# Side chains at the edge of a sheet: a minibinder for an AsnC-type protein

The surface this binder covers combines an exposed β-strand with a largely hydrophobic patch formed by nearby helix and loop residues. It belongs to a bacterial HTH asnC-type domain-containing protein, and the binder is an 83-residue miniprotein. All structures and outcomes here are computed, so the binding effects are predictions, however plausible.

Target sequence: MLDDIDRHILSLLQENARLSIVDLASQVGLSATPCARRVKLLEERGVIRRHVSLLDATQVGLPVSVFISVTLERQTESTLRCFEEAVSSYPEVMECYLMTGTLDYMLRIVVPDLEAYQHFLLDRLTQIPGVANIQSSFALKQVQYKTALPLMGGASDEH

Starting binder: SDEYDGKEYVISGKIENPDEYLDILKLVYGAAKASPLVKLNSASLRIIGGEAFFEIIAVVRSKRKFEKLKRKAEAIVRRYEQQ

The predicted pose of the binder on its target:
């Protein structure tokens, strides 16, 4: 599906998406034109979804990160859809997962302080029909955060 | 010695004044940030019949810090009861 050159391109771009085509091509052993074509194909196929900048949350005034577990009163298609639609409109929500186990959803939010957290909790999350239980865990320290996926090469013939 | 394996401090109730909940949360969260001997173990809400009930659990591994937290939390509750 992905060959070794594609995997190398992806690995480099995941670490630095600002690499020029010339520099990228040089590092993967291609000239610029075929390298650019491979990158374009990876983007068209959706393997590369988009390019974004990663920000330091503390420096932009969002130092409080909270993991929130939500349980709904009933797990019907309509209550799940209602919850998901509401949550998708909240800019504070960085991640939302439908979970296995006893919880229904796990969210991660970023906010500037506890007052903003309370606003999100009491004025947004609890107002969604069907919410029964909310449990918050405050992240005191982000020990590690990675965006680069660990790519498994195809058959490697390195010696 | 002042330190031990830890004792739970639990505060819970119906949310009638959101500022009371916020003040209690700020107290416990602040204590947990300031000292590894205080852990904000959980902060939860239950919604029953359109009413919100909170529970905050701290695990405190210092006798002195436990009594300080308890005293301050009780003072917050009393302040809102006197309104």
């Amino acid at each position: 599906m992905l060959d070794d050159i594609d995997r190398h391109i992806l690995s480099l771009l995941q670490e630095n998406a600002r690499l020029s085509i010339v520099d990228l091509a040089s590092q993967v052993g291609l000239s610029a034109t075929p390298c650019a074509r491979r990158v374009k194909l990876l983007e068209e196929r959706g393997v590369i979804r988009r390019h974004v900048s990663l920000l330091d949350a503390t420096q932009v005034g969002l130092p409080v990160s909270v993991f929130i577990s939500v349980t709904l009163e009933r797990q019907t298609e309509s209550t799940l859809r209602c919850f998901e639609e509401a949550v998708s409109s909240y800019p504070e929500v960085m991640e939302c997962y439908l979970m296995t186990g006893t919880l229904d959803y796990m969210l991660r939010i970023v906010v500037p302080d506890l007052e903003a957290y309370q606003h999100f909790l009491l004025d947004r999350l609890t107002q969604i029909p069907g919410v029964a239980n909310i449990q918050s865990s405050f992240a005191l320290k982000q020990v590690q955060y990675k965006t680069a996926l660990p790519l498994m090469g195809g058959a490697s013939d390195e010696h | 010695s002042d330190e031990y394996d830890g004792k739970e401090y639990v505060i819970s109730g119906k949310i009638e004044n959101p500022d009371e909940y916020l003040d209690i949360l700020k107290l416990v969260y602040g204590a947990a940030k300031a000292s590894p001997l205080v852990k904000l173990n959980s902060a939860s809400l239950r919604i029953i019949g359109g009413e919100a009930f909170f529970e905050i659990i701290a695990v405190v591994r210092s006798k002195r810090k436990f009594e300080k937290l308890k005293r301050k939390a009780e003072a917050i509750v009393r302040r809102y009861e006197q309104q």

The binder's second strand pairs with the target backbone at Ala132, Ile134 and Ser136, while its first helix lies against target Leu114, Tyr117, Gln118 and Phe138. Each round compares a binder mutation with the reference, the best design so far. Only mutations that rank better are carried forward.

## Round 1: Ile47Ala

What happens when Ile47, on the pairing strand, shrinks to alanine?

Result: The design ranks worse. The backbone hydrogen bond to target Ala132 survives, but the packing against target Thr126, Val131 and Ala132 disappears. New contacts from binder Ser42 and Leu45 apparently cannot replace it.

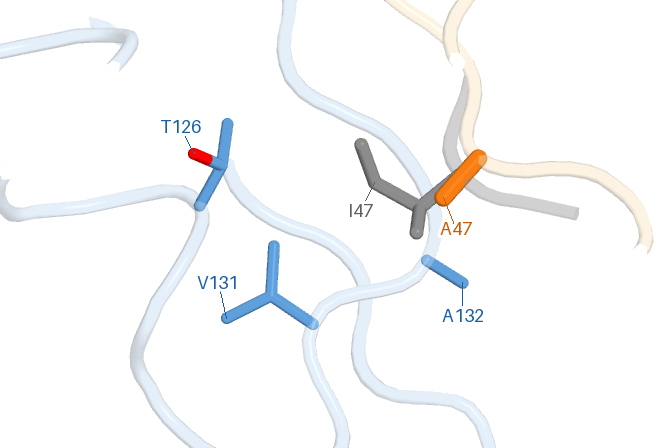
Ile47Ala beside Thr126, Val131 and Ala132, with the old side chain gray, the new one orange and target residues blue. Dashes in these pictures mark polar contacts in a single prediction; the description keeps to bonds found in a majority of the models.

## Round 2: Leu45Val

How does valine compare with leucine on the same strand?

Result: It ranks better, and Val45 enters the reference. The backbone bond to target Ile134 stays, while contact with target Leu121 goes. The contacts don't explain the gain, but β-branched valine generally favors strands and may steady this one.

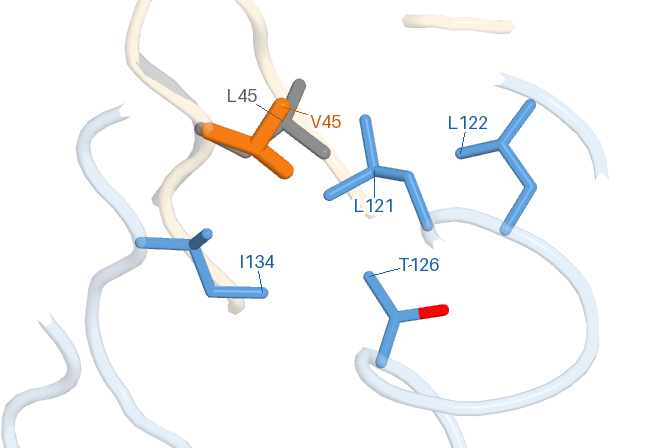
Leu45Val with target Leu121, Leu122, Thr126 and Ile134.

## Round 3: Ser44Phe

What does an aromatic ring do at neighboring position 44?

Result: The ranking drops. Serine and phenylalanine both rest against target Gln135, so the ring finds no new partner. A bulky hydrophobe may be poorly suited to this polar spot.

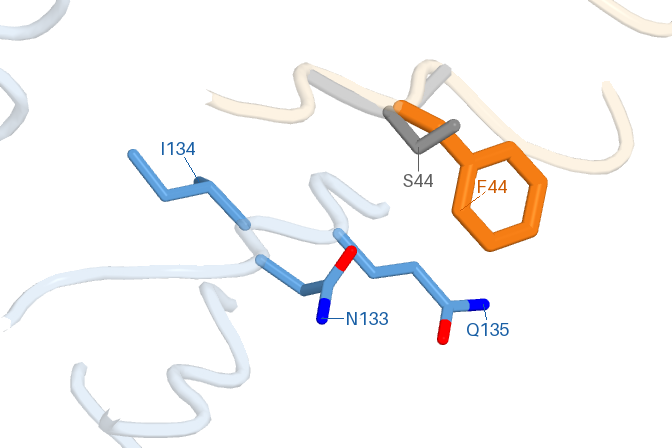
Ser44Phe with target Asn133, Ile134 and Gln135.

## Round 4: Glu20Met

Does swapping this first-helix glutamate for methionine matter?

Result: The design ranks about the same. Neither side chain makes steady contact with the target, which probably explains why losing the charge matters so little.

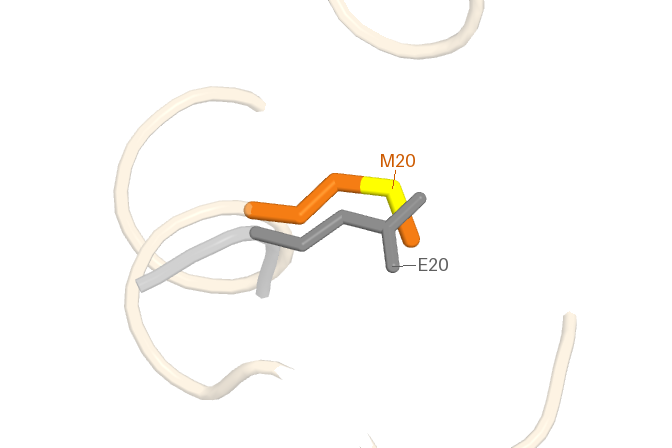
Glu20Met, with no target residue close enough to draw.

## Round 5: Leu40Ile

How does leucine's isomer fare in the second strand?

Result: The ranking hardly moves. Leu40 sits against target Phe138, whereas isoleucine only grazes the ring. A snug fit here seems dispensable, at least while the residue stays hydrophobic.

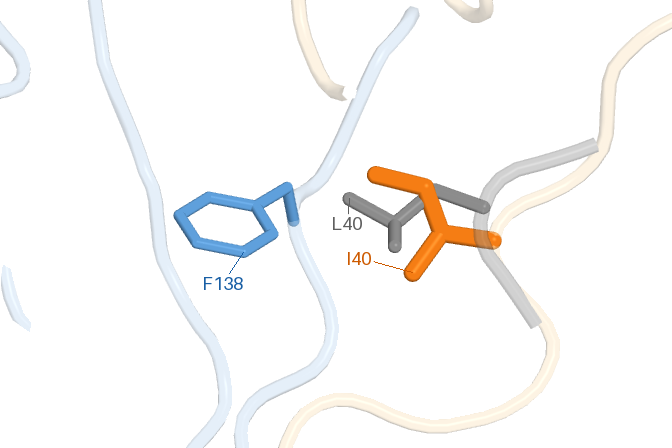
Leu40Ile with target Phe138.

## Round 6: Val45Gln

What if position 45 becomes longer and polar?

Result: Glutamine ranks worse than valine. It keeps the backbone bond to target Ile134 and reaches target Leu121, but that places an amide in hydrophobic surroundings. It also lacks valine's strand-favoring branch, and either could be costly.

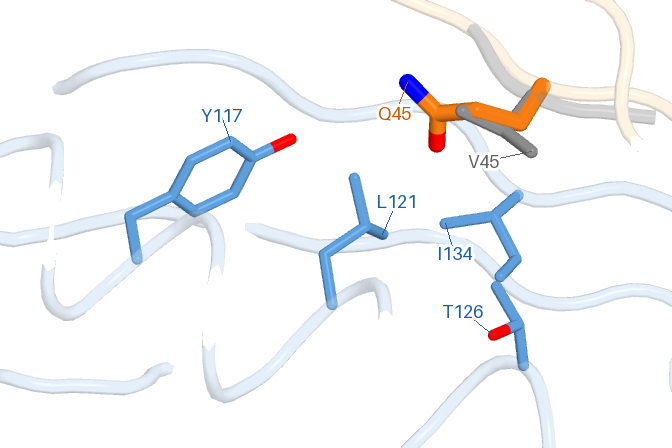
Val45Gln with target Tyr117, Leu121, Thr126 and Ile134.

## Round 7: Asn17Asp

What does a negative charge do in the loop before the first helix?

Result: The ranking is essentially unchanged. Asparagine and aspartate are similar in shape, and neither engages the target steadily.

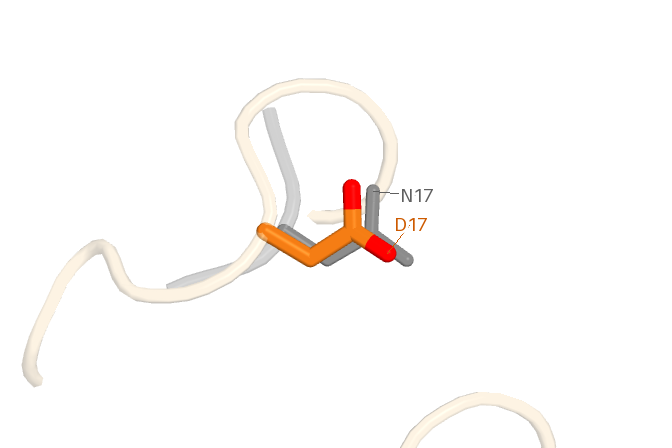
Asn17Asp, with no target residue in drawing range.

## Round 8: Leu25Ala

How does the first helix respond to a smaller residue at position 25?

Result: This version ranks worse. Leucine nestles against the rings of target Tyr117 and Phe138, while alanine merely brushes target Leu114. The likely cost is a gap in the hydrophobic interface.

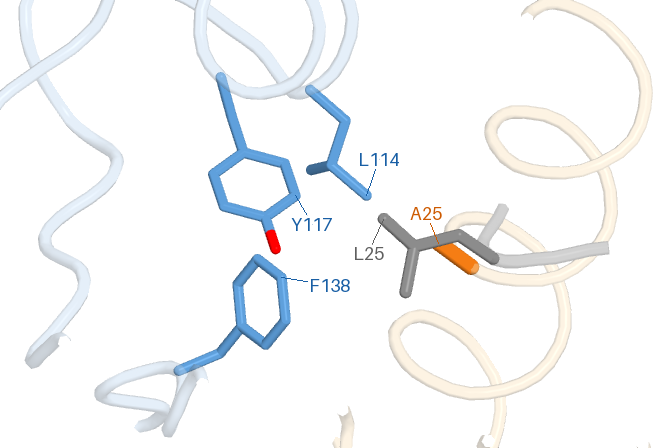
Leu25Ala with target Leu114, Tyr117 and Phe138.

## Round 9: Tyr29Glu

One helical turn along, what happens when tyrosine becomes glutamate?

Result: The design falls below the reference. Tyrosine touches target Leu114 and Phe138, but glutamate retains only Leu114, and binder Lys26 loses its own contact with that residue. A carboxylate is probably a poor cover for this nonpolar patch.

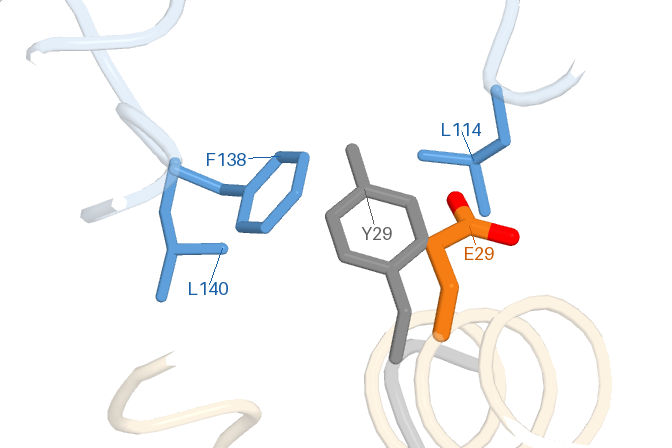
Tyr29Glu with target Leu114, Phe138 and Leu140.

## Round 10: Leu25Phe

And what about a larger residue at position 25?

Result: Phenylalanine ranks worse. It keeps target Tyr117 and Phe138 and adds target Leu114, but binder Leu40 comes away from Phe138. Taken with the alanine result, this suggests a leucine-sized space that the ring overfills.

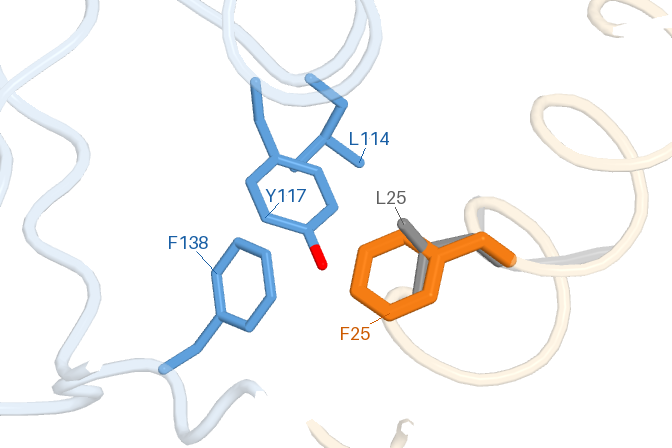
Leu25Phe with target Leu114, Tyr117 and Phe138.

## Round 11: Ala43Gly

How much does a methyl group on the pairing strand matter?

Result: Without it, the design ranks far worse. The backbone bond to target Ser136 persists. Elsewhere, binder Ser42 gains contact with target Gln135, and binder Leu22 loses its backbone hydrogen bond to target Gln118. These shifts hardly explain so large a drop; glycine's flexibility may destabilize the strand.

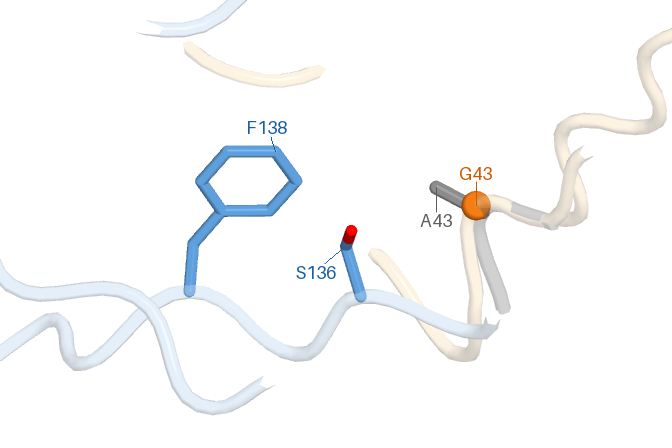
Ala43Gly with target Ser136 and Phe138.

## Round 12: Ala52Leu

What does a longer side chain do on the binder's third strand?

Result: It ranks better, so Leu52 joins Val45 in the reference. Alanine has no steady target contact, whereas leucine reaches target Thr126. The added packing plausibly outweighs the contact that binder Ile15 loses with target Leu122.

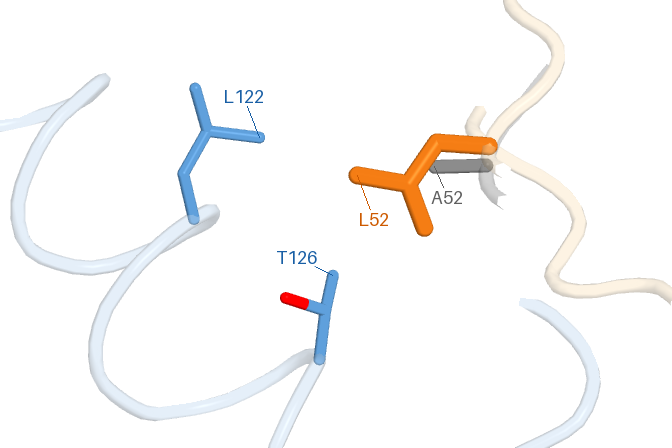
Ala52Leu with target Leu122 and Thr126.

## Round 13: Val45Leu

With Leu52 in place, how does the original leucine fare at position 45?

Result: The reversal ranks worse. Leucine regains target Leu121 and keeps the backbone bond to target Ile134. Valine has now outranked both longer residues, suggesting that compact, β-branched shape counts for more than reach.

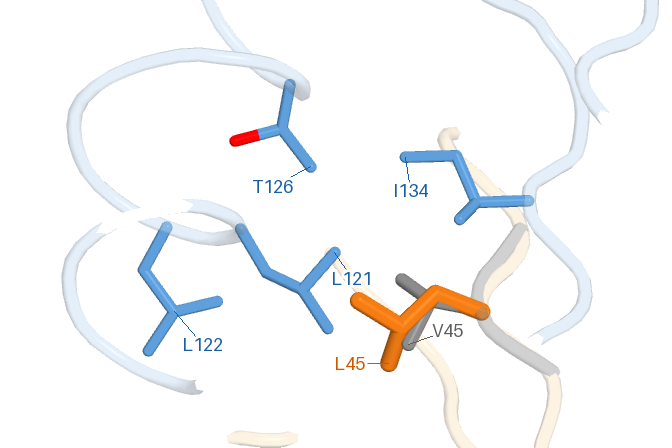
Val45Leu with target Leu121, Leu122, Thr126 and Ile134.

## Round 14: Phe53Tyr

Does adding a hydroxyl to this third-strand ring make a difference?

Result: The two designs rank about level. Neither ring contacts the target steadily, and the hydroxyl finds no partner there.

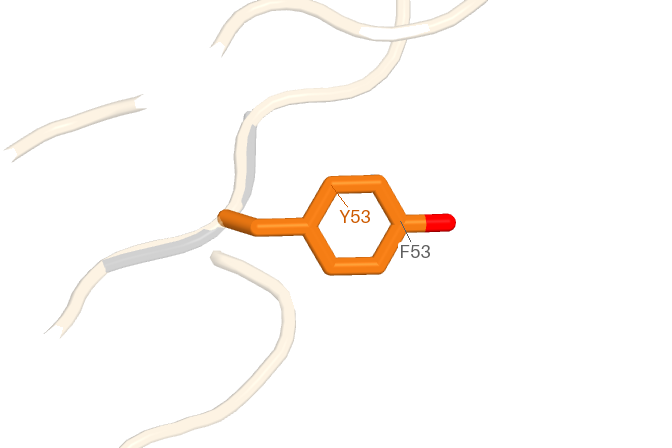
Phe53Tyr, with no target residue near enough to show.

## Round 15: Arg46Ser

What follows from trading arginine for serine on the pairing strand?

Result: The ranking holds roughly steady. Arginine leans against target Asn133, while serine hydrogen-bonds to it. One interaction seems to substitute for the other.

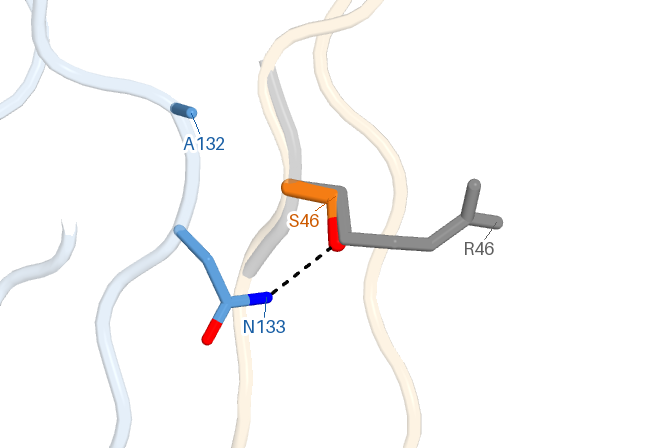
Arg46Ser with target Ala132 and Asn133.

## Round 16: Ser42Gly

How does glycine fare at position 42 of that strand?

Result: There is little change in rank. Serine's faint contact with target Gln135 vanishes, as does the bond from binder Leu22's backbone to target Gln118. Losing that bond is therefore unlikely to explain the Ala43Gly result by itself.

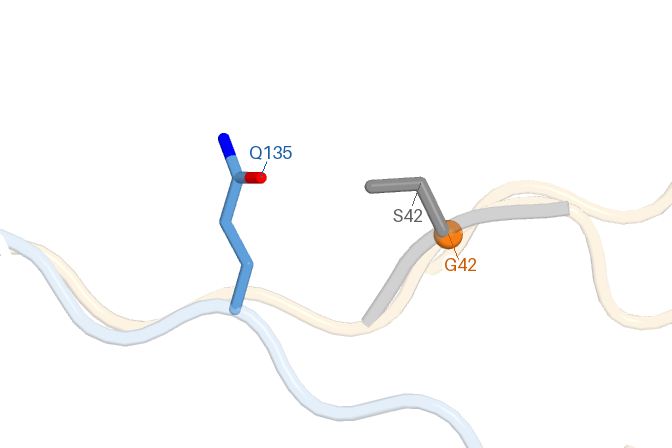
Ser42Gly with target Gln135.

## Round 17: Gly13Leu

What happens when a first-strand glycine becomes leucine?

Result: The design ranks better and becomes the reference. Neither residue contacts the target steadily, so the effect is probably indirect, perhaps through a firmer binder fold. Binder Tyr21 gains a hydrogen bond to target Tyr117, Lys26 meets target Glu115, and Val45 now touches target Leu121. Binder Leu22 loses its bond to target Gln118, and Ile47 its packing against target Ala132.

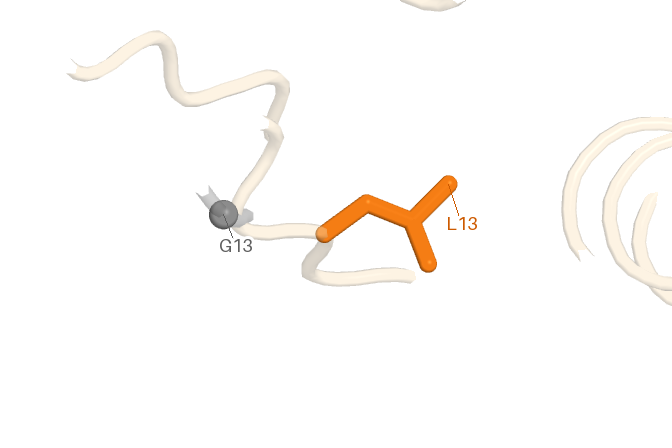
Gly13Leu, with the old binder laid onto the new pose and no target residue close enough to draw.

## The resulting design

The best design overall carries Gly13Leu/Leu45Val/Ala52Leu. It ranks far better than the start, and its interface is predicted with confidence.

Final binder: SDEYDGKEYVISLKIENPDEYLDILKLVYGAAKASPLVKLNSASVRIIGGELFFEIIAVVRSKRKFEKLKRKAEAIVRRYEQQ

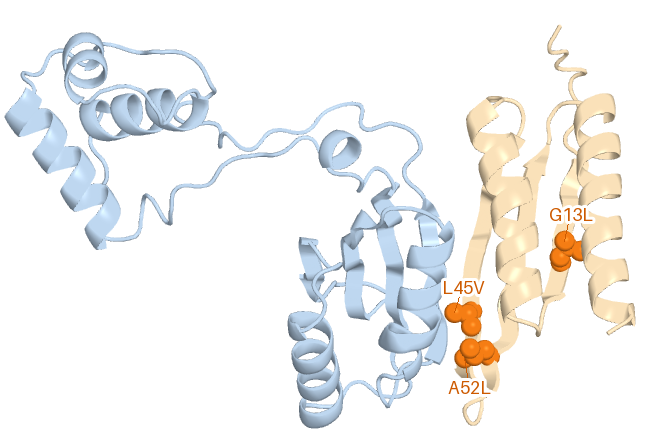
The final complex, with the target pale blue, the binder pale orange and the side chains that differ from the start as orange spheres.

## What this target wants from a binder

The predictions favor a firm strand whose backbone pairs binder Ala43, Val45 and Ile47 with target Ser136, Ile134 and Ala132. Compact valine suits position 45, and isoleucine at 47 supplies hydrophobic bulk against target Thr126 and Val131. Leu52 adds packing at target Thr126, while Leu13 appears to help from within the binder.

On the helix, they favor a medium-sized hydrophobe, Leu25, against target Tyr117 and Phe138, and an aromatic, Tyr29, over target Leu114, Phe138 and Leu140. The final model also has binder Pro18 and Leu22 against target Gln118 and a salt bridge from binder Lys26 to target Glu115, though these positions are untested.

Binder positions 17, 20, 40, 42, 46 and 53 tolerate the substitutions tried. The predictions argue against alanine or phenylalanine at 25, glutamate at 29, phenylalanine at 44, leucine or glutamine at 45, alanine at 47 and, most strongly, glycine at 43.